# Substitutions in a minibinder against the ribonuclease P protein component

The target was the ribonuclease P protein component from Flavobacteriaceae.

Target sequence: MKLTLGRNKKLKSKKATDQLFSSGSSMRKGPLRVVYFIESQGGEHQIGVSVGKRFFKSAVDRNRIKRLMRESYRLHQELLPVSEAVHLKAMFIYQSGKMPDYDYIESLTKKLLKELTKKVAS

Starting binder sequence: EEEPSELFEKLSEENFLKFLIFALRNFGGLAAVKLALGDMEFIHGDEEELEELSEEVKEEMREELRAYGKKLLQ

In silico complex, binder last:
Amino acid sequence: MKLTLGRNKKLKSKKATDQLFSSGSSMRKGPLRVVYFIESQGGEHQIGVSVGKRFFKSAVDRNRIKRLMRESYRLHQELLPVSEAVHLKAMFIYQSGKMPDYDYIESLTKKLLKELTKKVAS
Amino acid sequence: EEEPSELFEKLSEENFLKFLIFALRNFGGLAAVKLALGDMEFIHGDEEELEELSEEVKEEMREELRAYGKKLLQ
């Protein structure tokens, strides 16, 4: 049995797709952005990190930044607790050509996590 | 046939966000985002889900991502 991510039947209509596309969800703190969607089903959040290739051509540099982002999330993930009502699907994206240090990424990550917690609590 | 990641590099910042939201919502998770971006790292989520997809399913996902990306470039 393959993963059945396939087509969600209720989302196949062009009108439904256009409506979803107009209600996009993202937040930004400096060069760190989170793009997210909230599912009306409890469970563990799905979290990913990425660095834009147009900002950093070196895979080594991108991997370093992703490592900082991963560590920042893991150390502060209690700010975004698991919920029985909803779960988050989110991607954190670093969008700047400046190499960040850990303290900078950590600061931005904490701010975004606090904002995300408000979204899932409402 | 353009790969979804090639279309991503042509998108404006606003349309890039629409593309990502489309992928997250319409394919039920980060597997489609990984397929689109390639350079994403999972923190939570089963990367094995992407490996379990047949090439037929992956190609269907690529086609829908490509179509949406082309729409955003108009």

Every structure and binding outcome described here was predicted computationally, not measured.

## Step 1: E13Q

The E13Q variant, modelled in complex with the target, seemed no different as a binder. In the binder's second helix, Glu13 had formed a salt bridge with target Arg33. Gln13 instead hydrogen-bonded to target Arg54 and Gln95, which may have compensated. The starting design remained the incumbent.

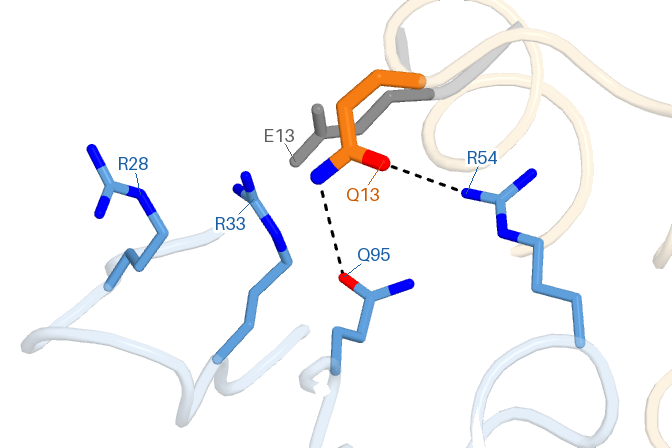
E13Q, with the old side chain in gray, the new one in orange, and target Arg28, Arg33, Arg54 and Gln95 in blue. Throughout, dashed lines are the polar contacts of just the one model drawn; a bond that most other predictions lack is treated as absent in the text.

## Step 2: L17D+V33W

Bearing L17D+V33W, the binder was predicted to bind more strongly and became the incumbent. Binder Leu17 had rested against target Arg33; Asp17 kept that contact, paired with the arginine's charge and hydrogen-bonded to target Ser26. In the binder's third helix, Val33 had met only target Met91, whereas Trp33 also reached Lys89 and Ala90. Either substitution could have been responsible.

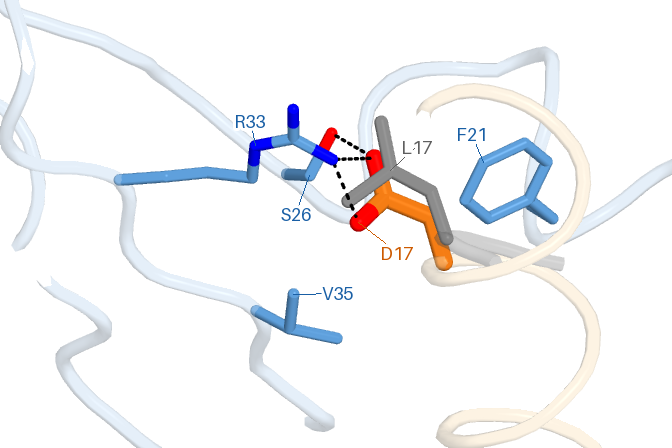
L17D beside target Phe21, Ser26, Arg33 and Val35.

## Step 3: W33V

Introduced into the incumbent, W33V preserved predicted binding. The smaller side chain gave up target Lys89 and Ala90, while binder Leu30 regained contact with target Ile47. Because this variant differed from the start only by L17D, the aspartate probably accounted for the preceding gain. The incumbent kept Trp33.

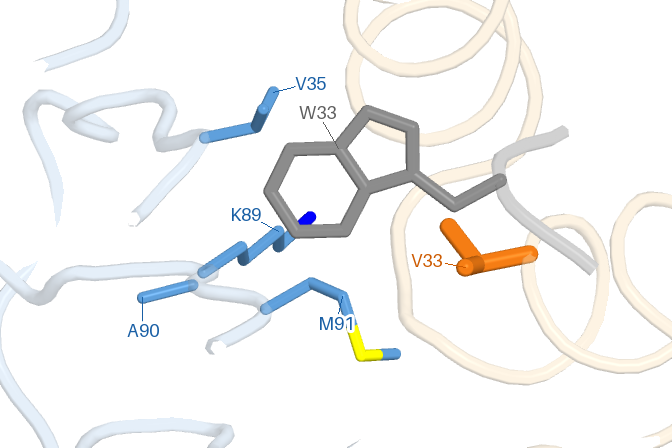
W33V with target Val35, Lys89, Ala90 and Met91.

## Step 4: F16Q+L20I+F42V

F16Q+L20I+F42V gave what was, by prediction, a far better binder than the incumbent. In the binder's second helix, Phe16 had lain against target Ile93, whereas Gln16 hydrogen-bonded to target Arg33 and Gln95. Binder Ile20 retained the contact with target Val35, and strand residue 42 only grazed target Ile47 and Gly48 before and after. An amide plausibly suited the polar surroundings of position 16, but no variant isolated its contribution. All three substitutions were carried forward.

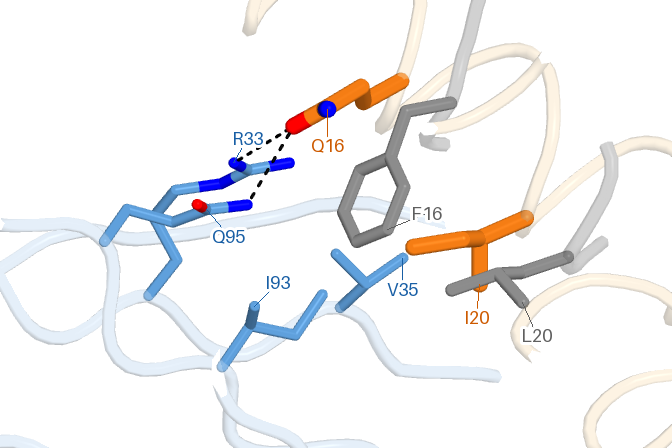
F16Q+L20I near target Arg33, Val35, Ile93 and Gln95.

## Step 5: E9D+L30Q

Compared with the incumbent, E9D+L30Q was predicted to preserve affinity. Glu9, in the binder's first helix, had hydrogen-bonded to the backbone of target Lys53 and Arg54, a loop that the shorter Asp9 scarcely reached. Binder Gln30 lay against target Gln46 as leucine had. The loop contacts thus appeared dispensable, and neither substitution was retained.

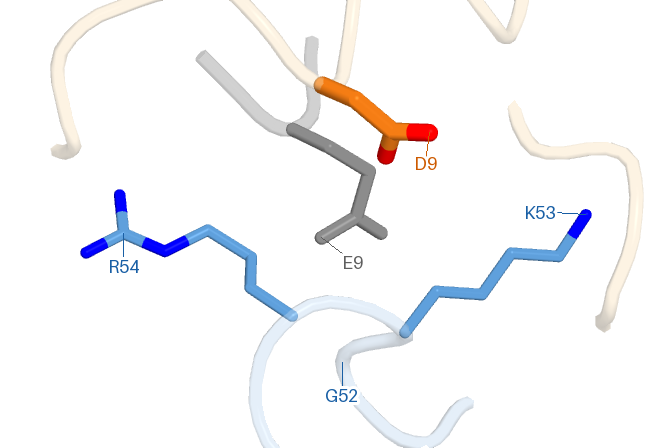
E9D beside target Gly52, Lys53 and Arg54.

## Step 6: D17L+L30A+E41V

D17L+L30A+E41V in the binder greatly weakened computed binding. Binder Leu17 lacked the polar bonds to target Ser26 and Arg33, and Ala30 hardly reached target Gln46. In the binder's strand, Val41 kept the backbone pairing with target Val49 and touched Lys66, but the salt bridge from Glu41 to target Arg70 was gone. Removing two acidic partners of target arginines probably explained much of the decline. The incumbent stood.

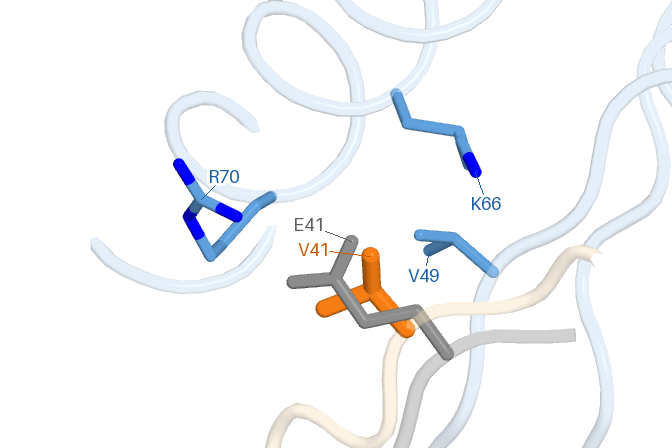
E41V with target Val49, Lys66 and Arg70.

## Step 7: E9V+E41D

Modelled with the target, the E9V+E41D variant appeared to be a weaker binder and was set aside. Binder Val9 lost the hydrogen bonds to target Lys53 and Arg54, while Asp41 formed its salt bridge with target Lys66 in place of Arg70. Since a similar loss at position 9 had been tolerated in step 5, the shortened acid at 41 was the likelier cause.

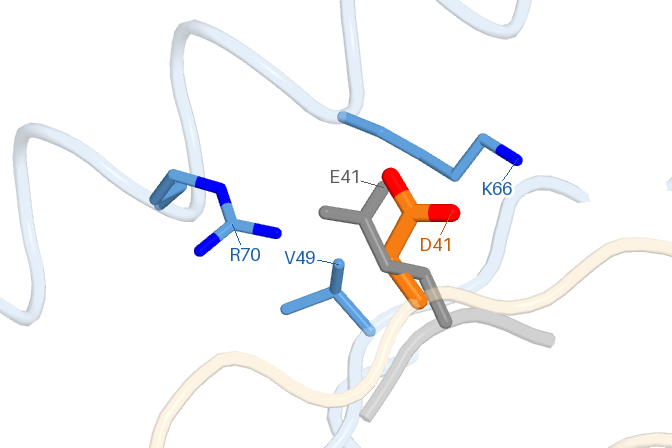
E41D near target Val49, Lys66 and Arg70.

## Step 8: E41S

With E41S, the binder was expected to bind less strongly. Binder Ser41 maintained the backbone hydrogen bonding to target Val49 but could not form the salt bridge to Arg70, and binder His44 also lost its hydrogen bond to target Glu44. This single substitution indicated that the Glu41 side chain mattered beyond strand pairing, and the incumbent kept it.

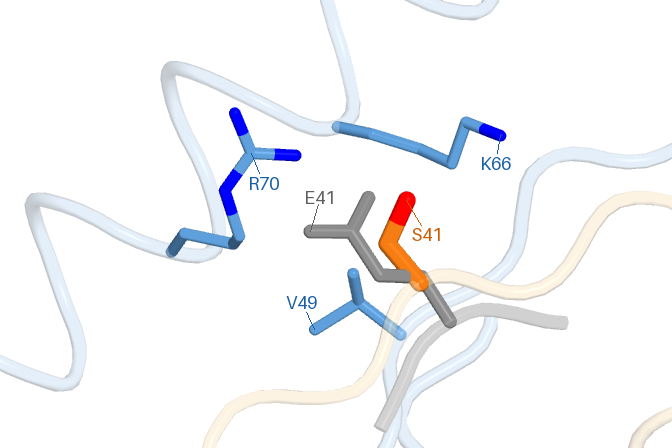
E41S beside target Val49, Lys66 and Arg70.

## Step 9: D39P

Placed in the incumbent, D39P loosened modelled binding and was not kept. From the loop preceding the binder's strand, Asp39 had formed salt bridges with Arg62 and Lys66 on a target helix. Pro39 retained only the contact with target Lys53. The missing charge was a likely cause, although proline might also have constrained the loop.

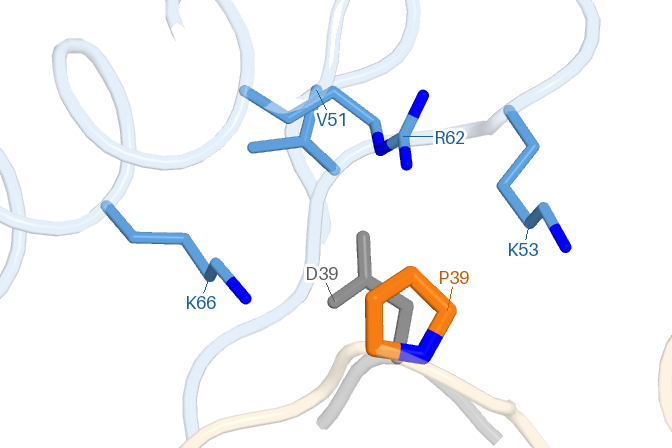
D39P with target Val51, Lys53, Arg62 and Lys66.

## Step 10: E41F+H44F+E60W

E41F+H44F+E60W yielded a predicted poorer binder than the incumbent. Binder Phe41 spread across target Val49, Asn63, Lys66, Arg67 and Arg70 but lacked the salt bridge. Binder Phe44 touched target Tyr73 and Gln77 without the hydrogen bond to Glu44, and binder Trp60 reached target Leu11. The added aromatic surface apparently did not repay the lost polar interactions. None of the three was adopted.

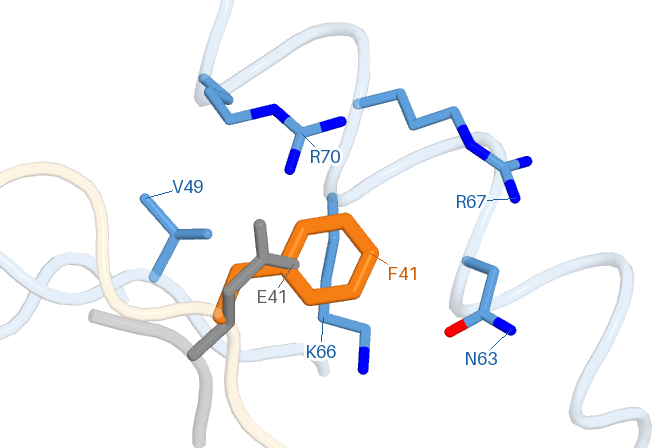
E41F among target Val49, Asn63, Lys66, Arg67 and Arg70.

## Step 11: D39Y+M40W

Relative to the incumbent, D39Y+M40W was predicted to reduce affinity. Binder Tyr39 stayed against target Lys53 but forfeited the salt bridges to Arg62 and Lys66. Binder Trp40 contacted target Ser50 as well as Met91. As with proline, the lost charge offered an explanation, though a cost from the bulky tryptophan could not be excluded. The pair was dropped.

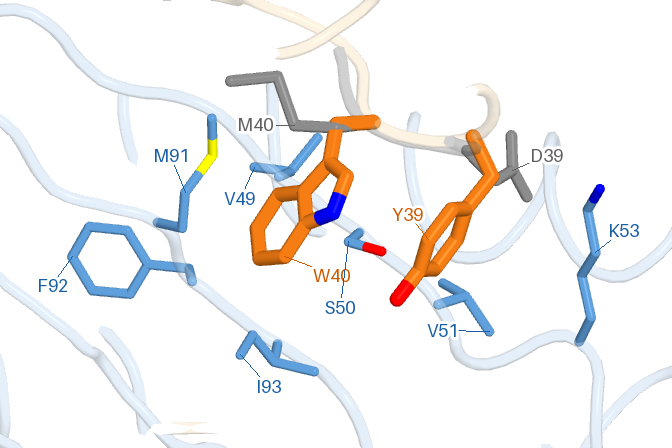
D39Y+M40W with target residues including Ser50, Lys53 and Met91.

## Step 12: I21D+L37N

I21D+L37N in the binder weakened predicted binding and was discarded. Binder Ile21 had nestled against target Gly24 and Val35, whereas Asp21 merely brushed Gly24. Binder position 37 traded its contact with target Met91 for a hydrogen bond to Ser50. Together, these polar residues probably left the hydrophobic face of the target's sheet less well covered.

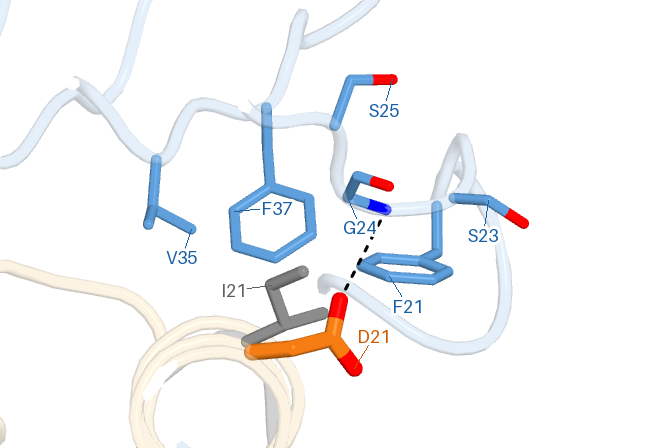
I21D near target Phe21, Gly24, Ser25, Val35 and Phe37.

## Step 13: E41G

The modelled E41G variant seemed a weaker binder. Like serine, binder Gly41 preserved the backbone pairing with target Val49 and lost the Arg70 salt bridge, and the bond between binder His44 and target Glu44 again disappeared. Glycine's flexibility might have contributed, but the missing bridge was common to every replacement of Glu41, which stayed in the incumbent.

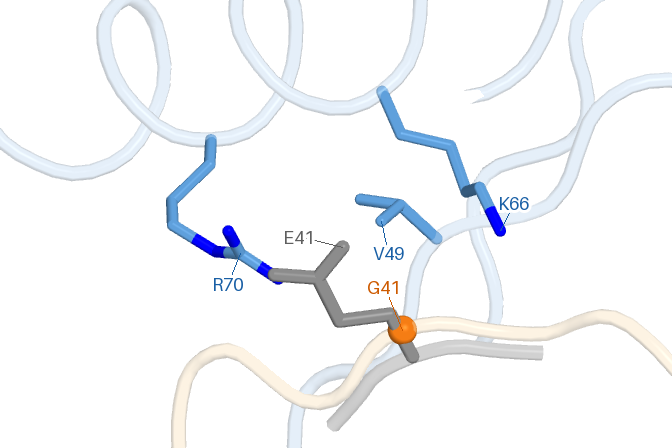
E41G with target Val49, Lys66 and Arg70.

## Step 14: D39E+G45T

Carrying D39E+G45T, the binder was computed to bind less strongly. Binder Glu39 kept the salt bridge with target Arg62 but held Lys66 only through a backbone hydrogen bond. Binder Thr45 made no lasting target contact, and its neighbor His44 no longer rested against target Ile47 and Tyr73. Either disturbance could have been costly, and the incumbent was unchanged.

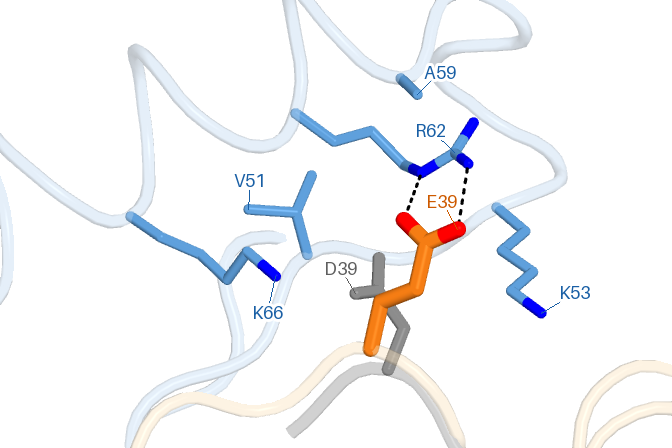
D39E beside target Val51, Lys53, Arg62 and Lys66.

## Step 15: N26S+D39E+H44N

Built into the incumbent, N26S+D39E+H44N preserved predicted binding. This time binder Glu39 bridged both target Arg62 and Lys66, suggesting that glutamate could serve when it reached both. Binder Asn44 lost target Tyr73 and Glu44 but kept the pairing with Ile47 and bonded to the backbone of target His45. Binder Ser26 only skimmed target Leu20. The set was not carried forward.

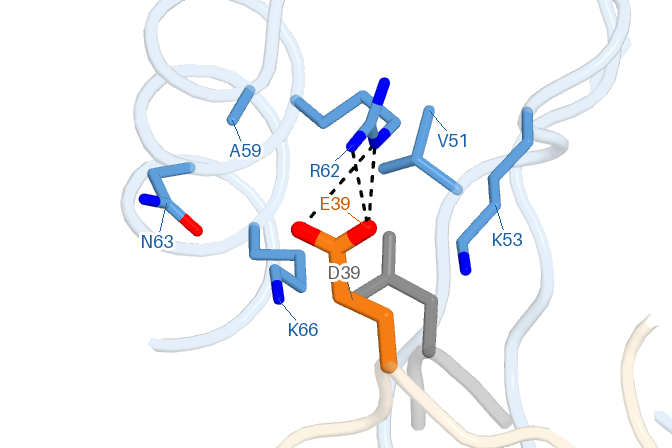
D39E with target Lys53, Arg62, Asn63 and Lys66.

## Step 16: W33V

W33V gave a likely better binder in the predictions, and this variant became the incumbent. Binder Val33 again kept target Met91 while releasing Lys89 and Ala90. Binder Leu30 regained target Ile47, and binder Ile20 gained contact with target Met91 as binder Leu37 lost it. The same substitution had been neutral in step 3, before F16Q+L20I+F42V, so its benefit may have depended on repacking around Met91 with Ile20 present.

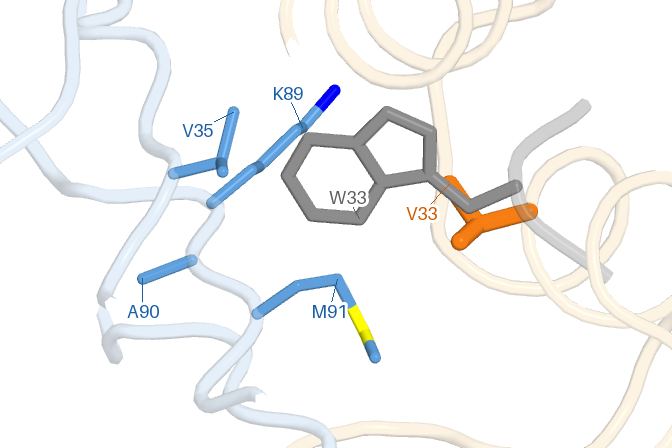
W33V near target Val35, Lys89, Ala90 and Met91.

## Step 17: E13K

Against the incumbent, E13K was predicted to reduce affinity and was not retained. Binder Glu13 had formed salt bridges with target Arg28 and Arg33; Lys13 lost both and placed a positive charge beside Arg33. Because neutral glutamine had been tolerated in the starting design, repulsion may have mattered more than the missing bridges.

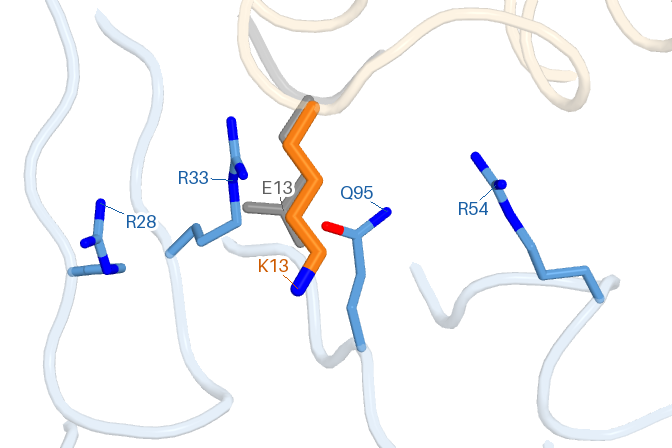
E13K with target Arg28, Arg33, Arg54 and Gln95.

## Final design: F16Q+L17D+L20I+F42V

The best design was that of step 16. It was predicted to bind far better than the start, with a confidently modelled interface.

Final binder sequence: EEEPSELFEKLSEENQDKFIIFALRNFGGLAAVKLALGDMEVIHGDEEELEELSEEVKEEMREELRAYGKKLLQ

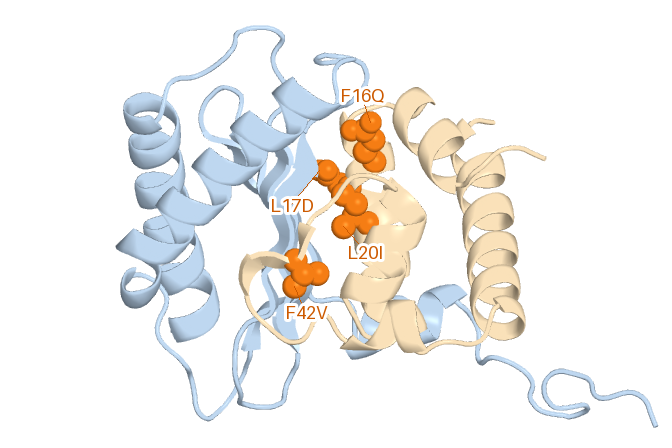
The final complex, with the target in pale blue, the binder in pale orange and the side chains that differ from the start as orange spheres.

The predictions favored acidic and polar binder residues opposite the target's basic ones: glutamate at 41 for Arg70, an acid at 39 reaching both Arg62 and Lys66, and aspartate at 17 beside Arg33. Binder Gln16 also engaged Arg33, although it was tested only in combination.

The favored models paired the backbone of binder residues 41, 43 and 44 with target Val49 and Ile47, and set binder Ile43 against those residues, Arg70 and Tyr73. Nonpolar binder residues Ile20, Ile21, Leu24, Leu30, Val33 and Met40 covered the target's sheet around Val35, Phe37 and Met91, with valine preferred to tryptophan at 33 in the final background. Binder positions 9, 30 and 44 tolerated some polar replacements.

The predictions disfavored lysine at binder position 13, every replacement tried at 41, uncharged residues at 39, and polar residues at 21 and 37 together. Added aromatic bulk did not rescue variants that had lost salt bridges.